# Fitting a nanobody to DNA-deoxyinosine glycosylase

How do you grip a surface where a tryptophan ring, polar amides and charges of both signs lie close together? The ring invites hydrophobic packing, but any polar group we cover needs a replacement for the water it loses. That is the problem posed by this site on bacterial DNA-deoxyinosine glycosylase.

Here is our target: MSNLKLAFPPIVNKNSRILILGTMPGEKSLKLQQYYGHAGNHFWKIIFTLFDQPFSKDYEIRKQLLLDNGIALWDVLKTCECKGSSDNNILNEEANDFQLFYNSYPEIKTVFFGSQKAEAFYSRYVLKSPNKSYYTLPSPSSANTWKTFEQKLADWKLIKHS

And here is our starting binder, a nanobody: EVQLQESGGGLVQAGGSLRLSCAASGRITSDLIFGWFRQAPGKEREFVAEITWSGNRKYYADSVKGRFTISRDNAKNTVYLQMNSLKPEDTAVYYCAAKDIFRDGLSYWGQGTQVTVSS

Modelled complex:
């Protein structure tokens, strides 16, 4: 029996100007049905710090903070299969339909990949548009041991200036 | 597996320049990204620079921004760190590092090259 994973719907509205892309939800995010649900992931701490808001674990507050600041959140992959015991074992992946998405949300002009893995998958399946700006940010995951929280935060400040 | 060999370290006067090289060998794929770290005596190893998978961006520690430049020559499987305007605080063993963007948590390391900046 294959372990089919389905990505979440995007967090987005008509005023979104910036898209942040992960690869695919992790196991804890899937269990919670929340983007970046793993407590060790720095994503939400980075977001709340950048926008000078008290940290909250309330997912509706988290989503609203993104939307209030013109930020959409999604993943590159729509579906994939996980084989074996490794979280790094992505098979039979299918990307989301980004042409349809960008047609629905035409104010999105800047795309941030939340990891180099996300950029690599996007580049494999999606033609980058000359009308958009693309940046890759360090993964907020605790598995990214190359950078501290402060160094990740410094690089992620770029989302405030886009 | 991936093996990394640093070279180009040495003694240099403050304000001077050095260029470090990191030759990569073994199973080199397009999925590897490269970075530089350093470790001064009595301190933890710290991030210095990274070049992204696509090569479209380069990231630097704040302490070296504007002075250091990372670059990559894929034909030679070599990564460089150009260090300008060197300060005594830059004295450290410099390590080349690599990781596969699809294999979280796995990093390869060189043996290091000493850089000493005299005042």
């Amino acid at each position: 029996m294959s372990n089919l994973k389905l990505a979440f719907p995007p967090i987005v509205n008509k005023n979104s100007r910036i898209l942040i892309l992960g690869t695919m939800p992790g196991e804890k995010s899937l269990k919670l049905q929340q983007y970046y649900g793993h407590a060790g992931n720095h994503f939400w701490k980075i977001i709340f710090t950048l926008f000078d808001q008290p940290f909250s674990k309330d997912y509706e507050i988290r989503k609203q903070l993104l939307l209030d600041n013109g930020i959409a959140l999604w993943d590159v992959l729509k579906t994939c299969e996980c084989k074996g015991s490794s979280d790094n074992n992505i098979l039979n992946e299918e990307a989301n339909d980004f042409q349809l998405f960008y047609n629905s949300y035409p104010e999105i002009k800047t795309v941030f990949f939340g990891s180099q893995k996300a950029e690599a998958f996007y580049s494999r399946y999606v033609l980058k548009s000359p009308n958009k700006s693309y940046y890759t940010l360090p993964s907020p995951s605790s598995a990214n041991t190359w950078k501290t929280f402060e160094q990740k935060l410094a690089d992620w400040k770029l989302i405030k200036h886009s | 597996e991936v093996q990394l060999q640093e070279s180009g370290g040495g003694l240099v006067q403050a304000g001077g320049s050095l260029r470090l090289s990191c030759a990569a060998s073994g199973r080199i794929t397009s999925d590897l990204i490269f970075g530089w770290f350093r470790q001064a005596p009595g301190k933890e190893r710290e991030f210095v620079a990274e070049i992204t998978w696509s090569g479209n961006r380069k990231y630097y520690a704040d302490s070296v921004k504007g002075r250091f430049t990372i670059s990559r020559d894929n034909a030679k499987n070599t990564v460089y760190l150009q260090m300008n305007s060197l300060k005594p605080e830059d004295t450290a063993v410099y390590y080349c590092a690599a990781k596969d963007i699809f294999r979280d948590g796995l990093s390869y390391w060189g043996q290091g090259t000493q850089v000493t900046v005299s005042s």

Every structure and binding change I describe is computed, and none is measured. Residues are numbered sequentially along each chain, with no antibody scheme.

The nanobody meets the target with its binding loops, CDR1, CDR2 and CDR3, and part of its framework. A script picks the substitutions, and we compare each mutant with its parent, the best design so far, which is initially the starting nanobody.

Mutant 1. We begin with I33T in CDR1, plus K99T and I101W in CDR3. Both isoleucines rest against target Gln116, while the lysine hydrogen-bonds to target Asn144 and lies against Trp146. In this mutant, predicted recognition of the target is far poorer than in the parent. No reliable bound structure emerges, so we cannot assign blame. We keep the parent.

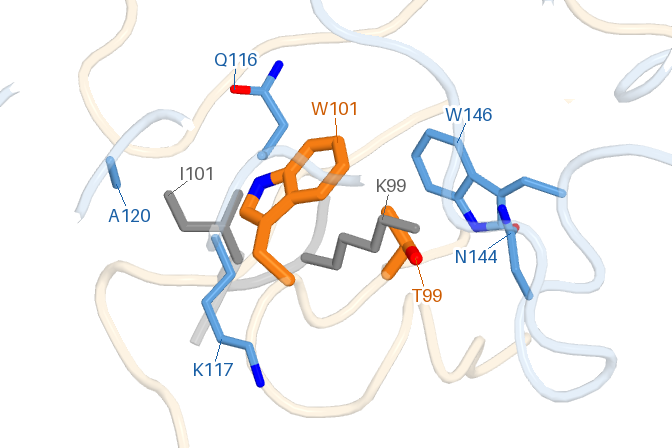
I101W and K99T near target Gln116, Asn144 and Trp146, with old side chains gray, new ones orange and target residues blue. Dashes in these pictures mark polar contacts in a single prediction; the description keeps to bonds found in a majority of the models.

Mutant 2. Next come R57M and Y59Q in CDR2, with I101L. Binder Arg57 touches target Tyr135, Tyr59 hydrogen-bonds to the target's Thr136 backbone and contacts Asp155, and Ile101 meets target Gln116. With these built in, the target is expected to find the binder a much looser partner. The mutant cannot be placed with confidence, leaving the cause open.

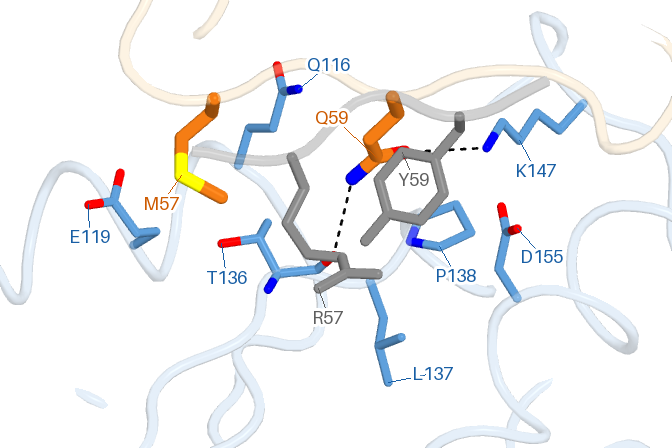
Y59Q and R57M with target Thr136, Leu137, Pro138 and Asp155.

Mutant 3. Now take Y59I, A97V and F102Y. Tyr59 bonds to target Thr136; in CDR3, Ala97 sits against target Trp146, and Phe102 against target Lys117, Ala120 and Phe121. Binding is expected to fall sharply, and the new contacts are uncertain. Branched valine might crowd the tryptophan, but that substitution is not isolated here.

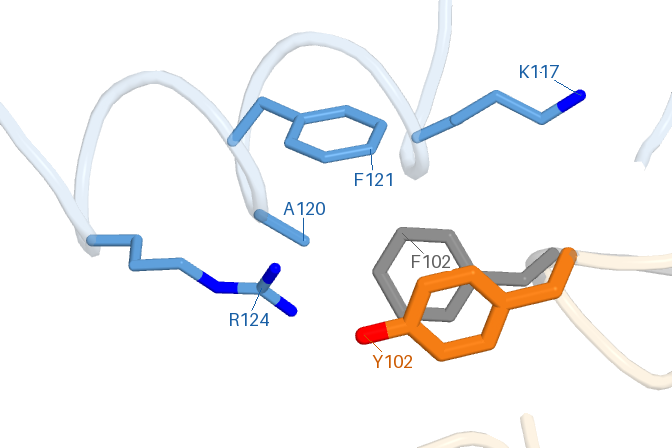
F102Y laid onto the parent's pose, beside target Lys117, Ala120, Phe121 and Arg124.

Mutant 4. Here F102Y comes with I33V and, in CDR2, W53F. Binder Ile33 and Trp53 both touch target Gln116; Trp53 also makes a backbone hydrogen bond there and, like Phe102, reaches target Ala120. Once these are made, the predicted interaction is roughly preserved. Val33 contacts target Trp146, Phe53 has no lasting partner, and Tyr102 keeps its packing while hydrogen-bonding to target Arg124. Gains and losses may cancel, and the parent stays.

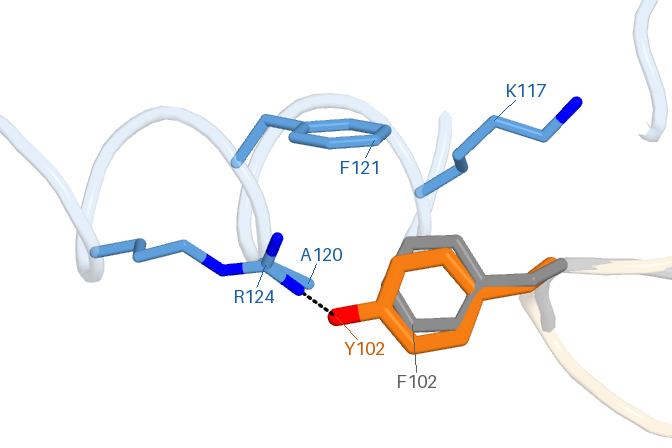
F102Y among target Lys117, Ala120, Phe121 and Arg124.

Mutant 5. G35D replaces a CDR1 glycine that just grazes target Trp146. Basically, it pushes predicted binding steeply downward. We get no trustworthy complex, but this substitution acts alone. I infer that there is little room here, or that burying a carboxylate beside the ring costs too much.

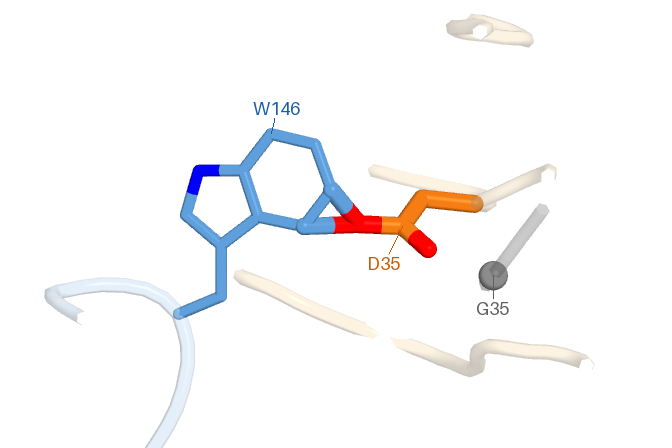
G35D beside target Trp146.

Mutant 6. Consider F34M in CDR1 with T52N and R57S in CDR2. Phe34 brushes target Trp146, Thr52 rests on target Gln116, and Arg57 on target Tyr135. The combination has little effect on predicted binding. All the new side chains touch the target only lightly, while binder Tyr59 gains packing against target Pro138, perhaps compensating. We carry none of them forward.

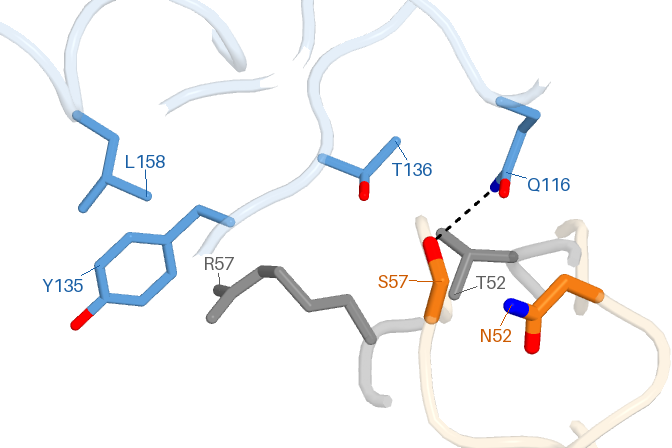
R57S and T52N with target Gln116, Tyr135 and Thr136.

Mutant 7. R103N changes a CDR3 arginine in faint contact with target Asn88. In this mutant, modelled recognition is poorer than in the parent. Asn103 packs and hydrogen-bonds with Asn88, but binder Asp104 loses its backbone hydrogen bond to that same residue. The new bond may not repay the loss.

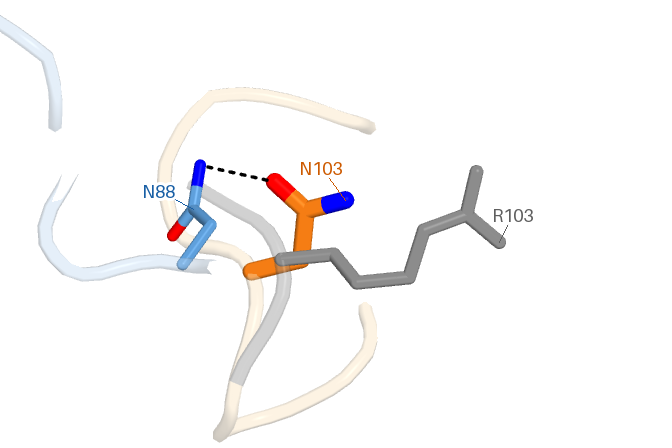
R103N beside target Asn88.

Mutant 8. Now we have I33W, N56Q and I101D. The isoleucines both contact target Gln116, and Asn56 in CDR2 skims target Glu119. The target is predicted to find this a far looser partner. No dependable pose comes out; added bulk at 33 and a charge at 101 are plausible but unproven causes.

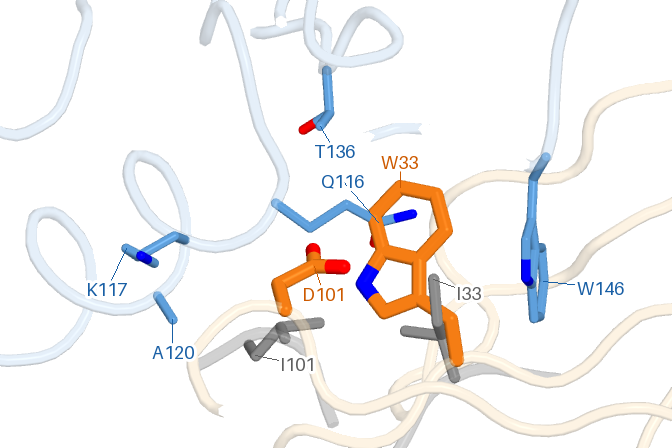
I101D and I33W laid onto the parent's pose, near target Gln116, Lys117 and Trp146.

Mutant 9. T52N, A97M and F102S alter residues that rest, respectively, on target Gln116, Trp146 and the helical patch around Phe121. Binding is expected to decrease greatly. Without a credible complex, I can only suggest that methionine is too long for the alanine's space, or that serine cannot replace an aromatic ring.

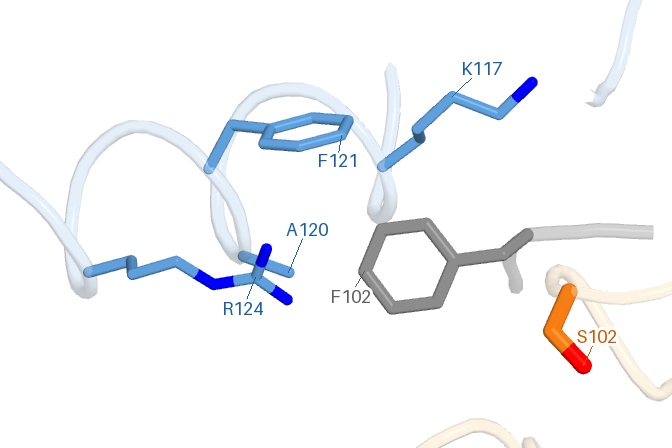
F102S laid onto the parent's pose, with target Lys117, Ala120 and Phe121.

Mutant 10. What about T52N alone, replacing the threonine against target Gln116? Once it is made, the computed interaction stays about as it was. Asn52 only grazes the glutamine, which suggests that the threonine's packing contributes little in this setting. The parent is unchanged.

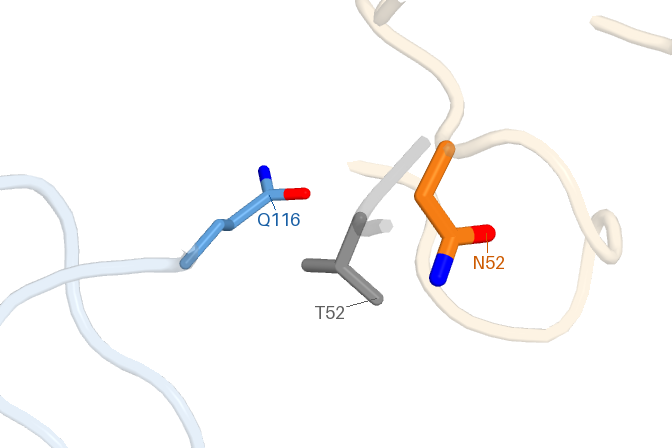
T52N beside target Gln116.

Mutant 11. S107R replaces a CDR3 serine that hydrogen-bonds to target Trp146. This drives predicted binding a long way down. The binder's placement becomes uncertain, and my reading is that a long, charged arginine cannot stand in for a compact hydroxyl beside that ring.

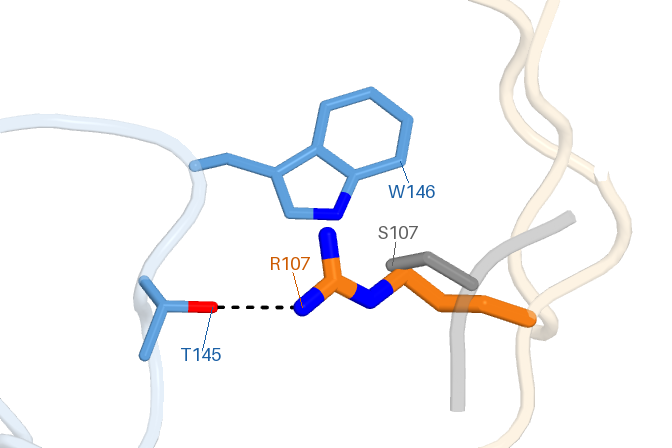
S107R with target Thr145 and Trp146.

Mutant 12. Take I33L, Y59F and D104Y together. Ile33 touches target Gln116, Tyr59 bonds to target Thr136, and Asp104 in CDR3 has a salt bridge to target Lys117 besides its backbone bond to Asn88. The set severely weakens predicted binding and yields no reliable structure. Losing both hydroxyl and carboxylate could matter, though we cannot separate the effects.

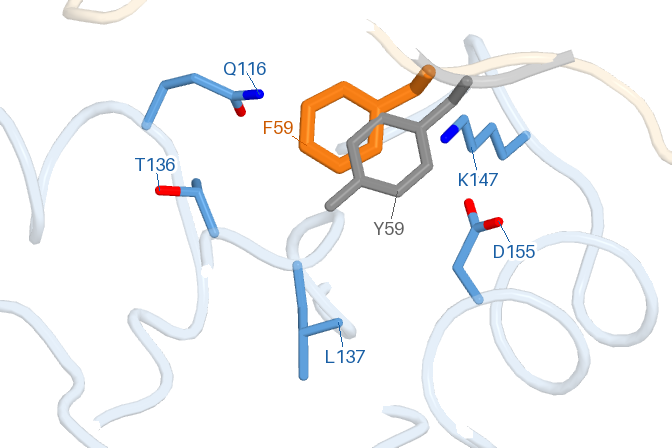
Y59F near target Thr136, Lys147 and Asp155.

Mutant 13. Here are W53M, R57L and S107N. Trp53 lies against target Gln116 and Ala120, Arg57 against target Tyr135, and Ser107 bonds to target Trp146. In this mutant, predicted recognition is poorer. Asn107 retains the hydrogen bond, but Met53 and Leu57 make no persistent contact, so the loss probably lies in CDR2. Our parent is still the starting nanobody.

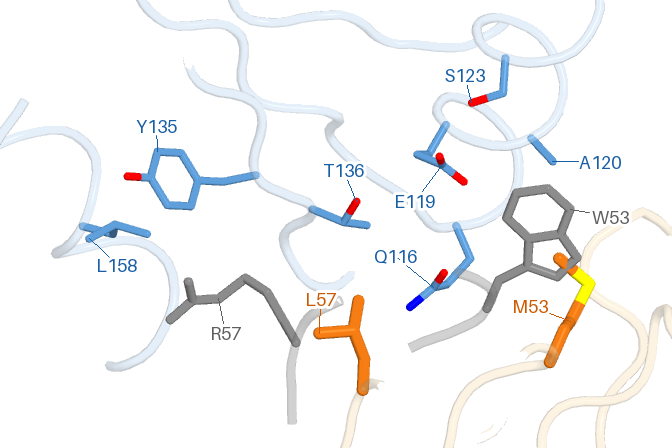
R57L and W53M with target Gln116, Ala120 and Tyr135.

Mutant 14. Y59S shortens the CDR2 residue that bonds to the target's Thr136 backbone and leans on Asp155. If we build it in, the target is predicted to find the binder a tighter partner. Ser59 hydrogen-bonds to target Lys147, although binder Glu50 loses its bond to target Gln116. A small hydroxyl side chain may suit this charged corner better than a bulky ring. This mutant becomes the parent.

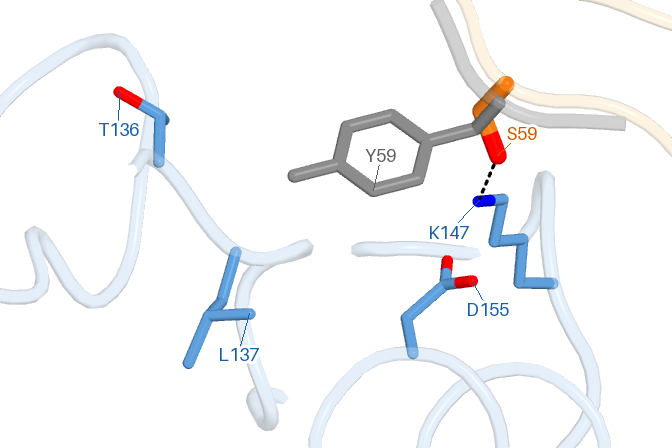
Y59S with target Thr136, Lys147 and Asp155.

Mutant 15. We now add R57Y in CDR2, with D104E and G105R in CDR3. In this parent, Arg57 rests on target Thr136, Asp104 pairs with target Lys117, and Gly105 brushes target Ala143. Binding is expected to increase. Tyr57 spreads across target Gln116, Thr136, Leu137 and Pro138. The salt bridge goes, but Glu104 and Arg105 both meet target Ala143, and Ser59 gains a hydrogen bond to target Asp155. Broader packing is a likely reason, with no single substitution isolated. All three pass into the new parent.

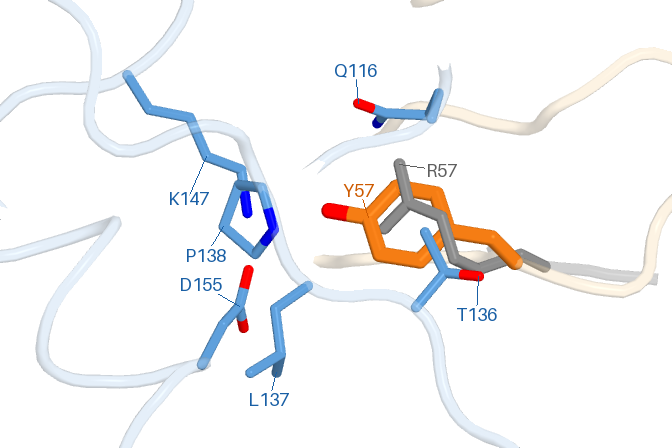
R57Y with target Gln116, Thr136, Leu137 and Pro138.

Mutant 16. Next are N56R, S59D and E104G. Asn56 skims target Glu119, Ser59 bonds to target Lys147 and Asp155, and Glu104 rests on target Ala143. Once these are made, the modelled interaction is badly undermined. Asp59 forms a salt bridge with Lys147 but sits near negative Asp155, and Arg56 approaches the target's positive Lys128. Gly104 hardly reaches Ala143, and Tyr57 lets go of target Leu137 and Pro138. Repulsion and lost packing probably outweigh the bridge. We keep the parent.

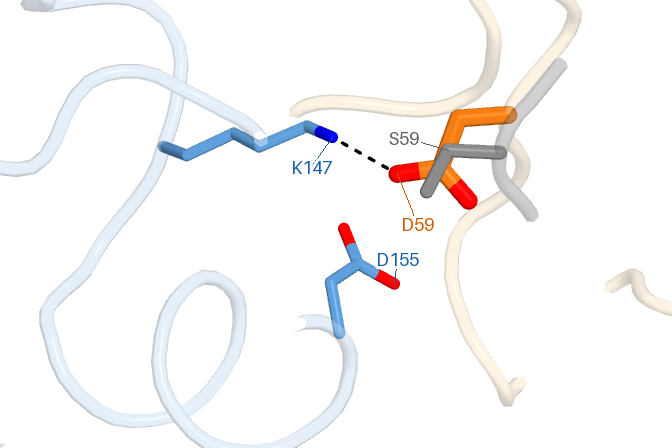
S59D with target Lys147 and Asp155.

Mutant 17. Consider F34M, T52N and F102Y. Phe34 grazes target Trp146, Thr52 meets target Gln116, and Phe102 lies on target Lys117 and Phe121. Together they push predicted binding upward. Asn52 and Tyr102 keep that packing and add hydrogen bonds to target Gln116 and Arg124, respectively, while Met34 remains peripheral. Binder Glu104 gains a bond to target Ser139, and Tyr57 leaves Gln116. The added bonds may explain the gain. Each substitution appears earlier in a mutant level with its parent, so context seems to matter. We keep all three.

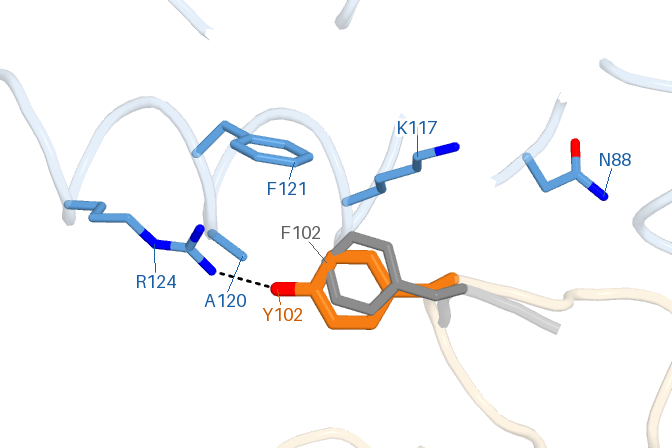
F102Y with target Lys117, Phe121 and Arg124.

That mutant is our best design overall, predicted to bind far better than the start, with a confidently modelled interface. It carries F34M, T52N, R57Y, Y59S, F102Y, D104E and G105R.

Here is its sequence: EVQLQESGGGLVQAGGSLRLSCAASGRITSDLIMGWFRQAPGKEREFVAEINWSGNYKSYADSVKGRFTISRDNAKNTVYLQMNSLKPEDTAVYYCAAKDIYRERLSYWGQGTQVTVSS

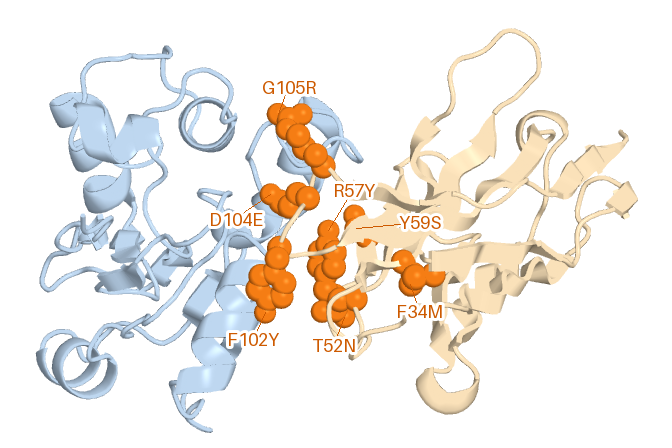
The whole final complex, with the target pale blue, the binder pale orange and side chains that differ from the start as orange spheres.

So what does this target want? The predictions favor a close fit around its Trp146, supplied by binder Phe37, Glu50, Ala97 and Lys99, with a hydrogen bond from a compact polar residue at 107. Lys99 also bonds to target Asn144, and framework Phe47 covers target Lys147 and Gln151. Around target Gln116, the favored design keeps isoleucines at 33 and 101 and offers an amide at 52.

The predictions also favor a small, neutral hydrogen-bonding residue at binder position 59, serving both target Lys147 and Asp155; serine there is the only gain traced to a single substitution. In combinations, they favor tyrosine at 57 along target Thr136 to Pro138, tyrosine at 102 against the helix bearing Phe121 and Arg124, and long polar side chains at 104 and 105 against the target loop from Ser139 to Ala143.

What should we avoid? The clearest predicted penalties come from aspartate at binder position 35 and arginine at 107, both beside the target's tryptophan, and less severely from asparagine at 103. With less certainty, the predictions also argue against enlarging binder Ala97, or adding a charge where the target has a like charge nearby.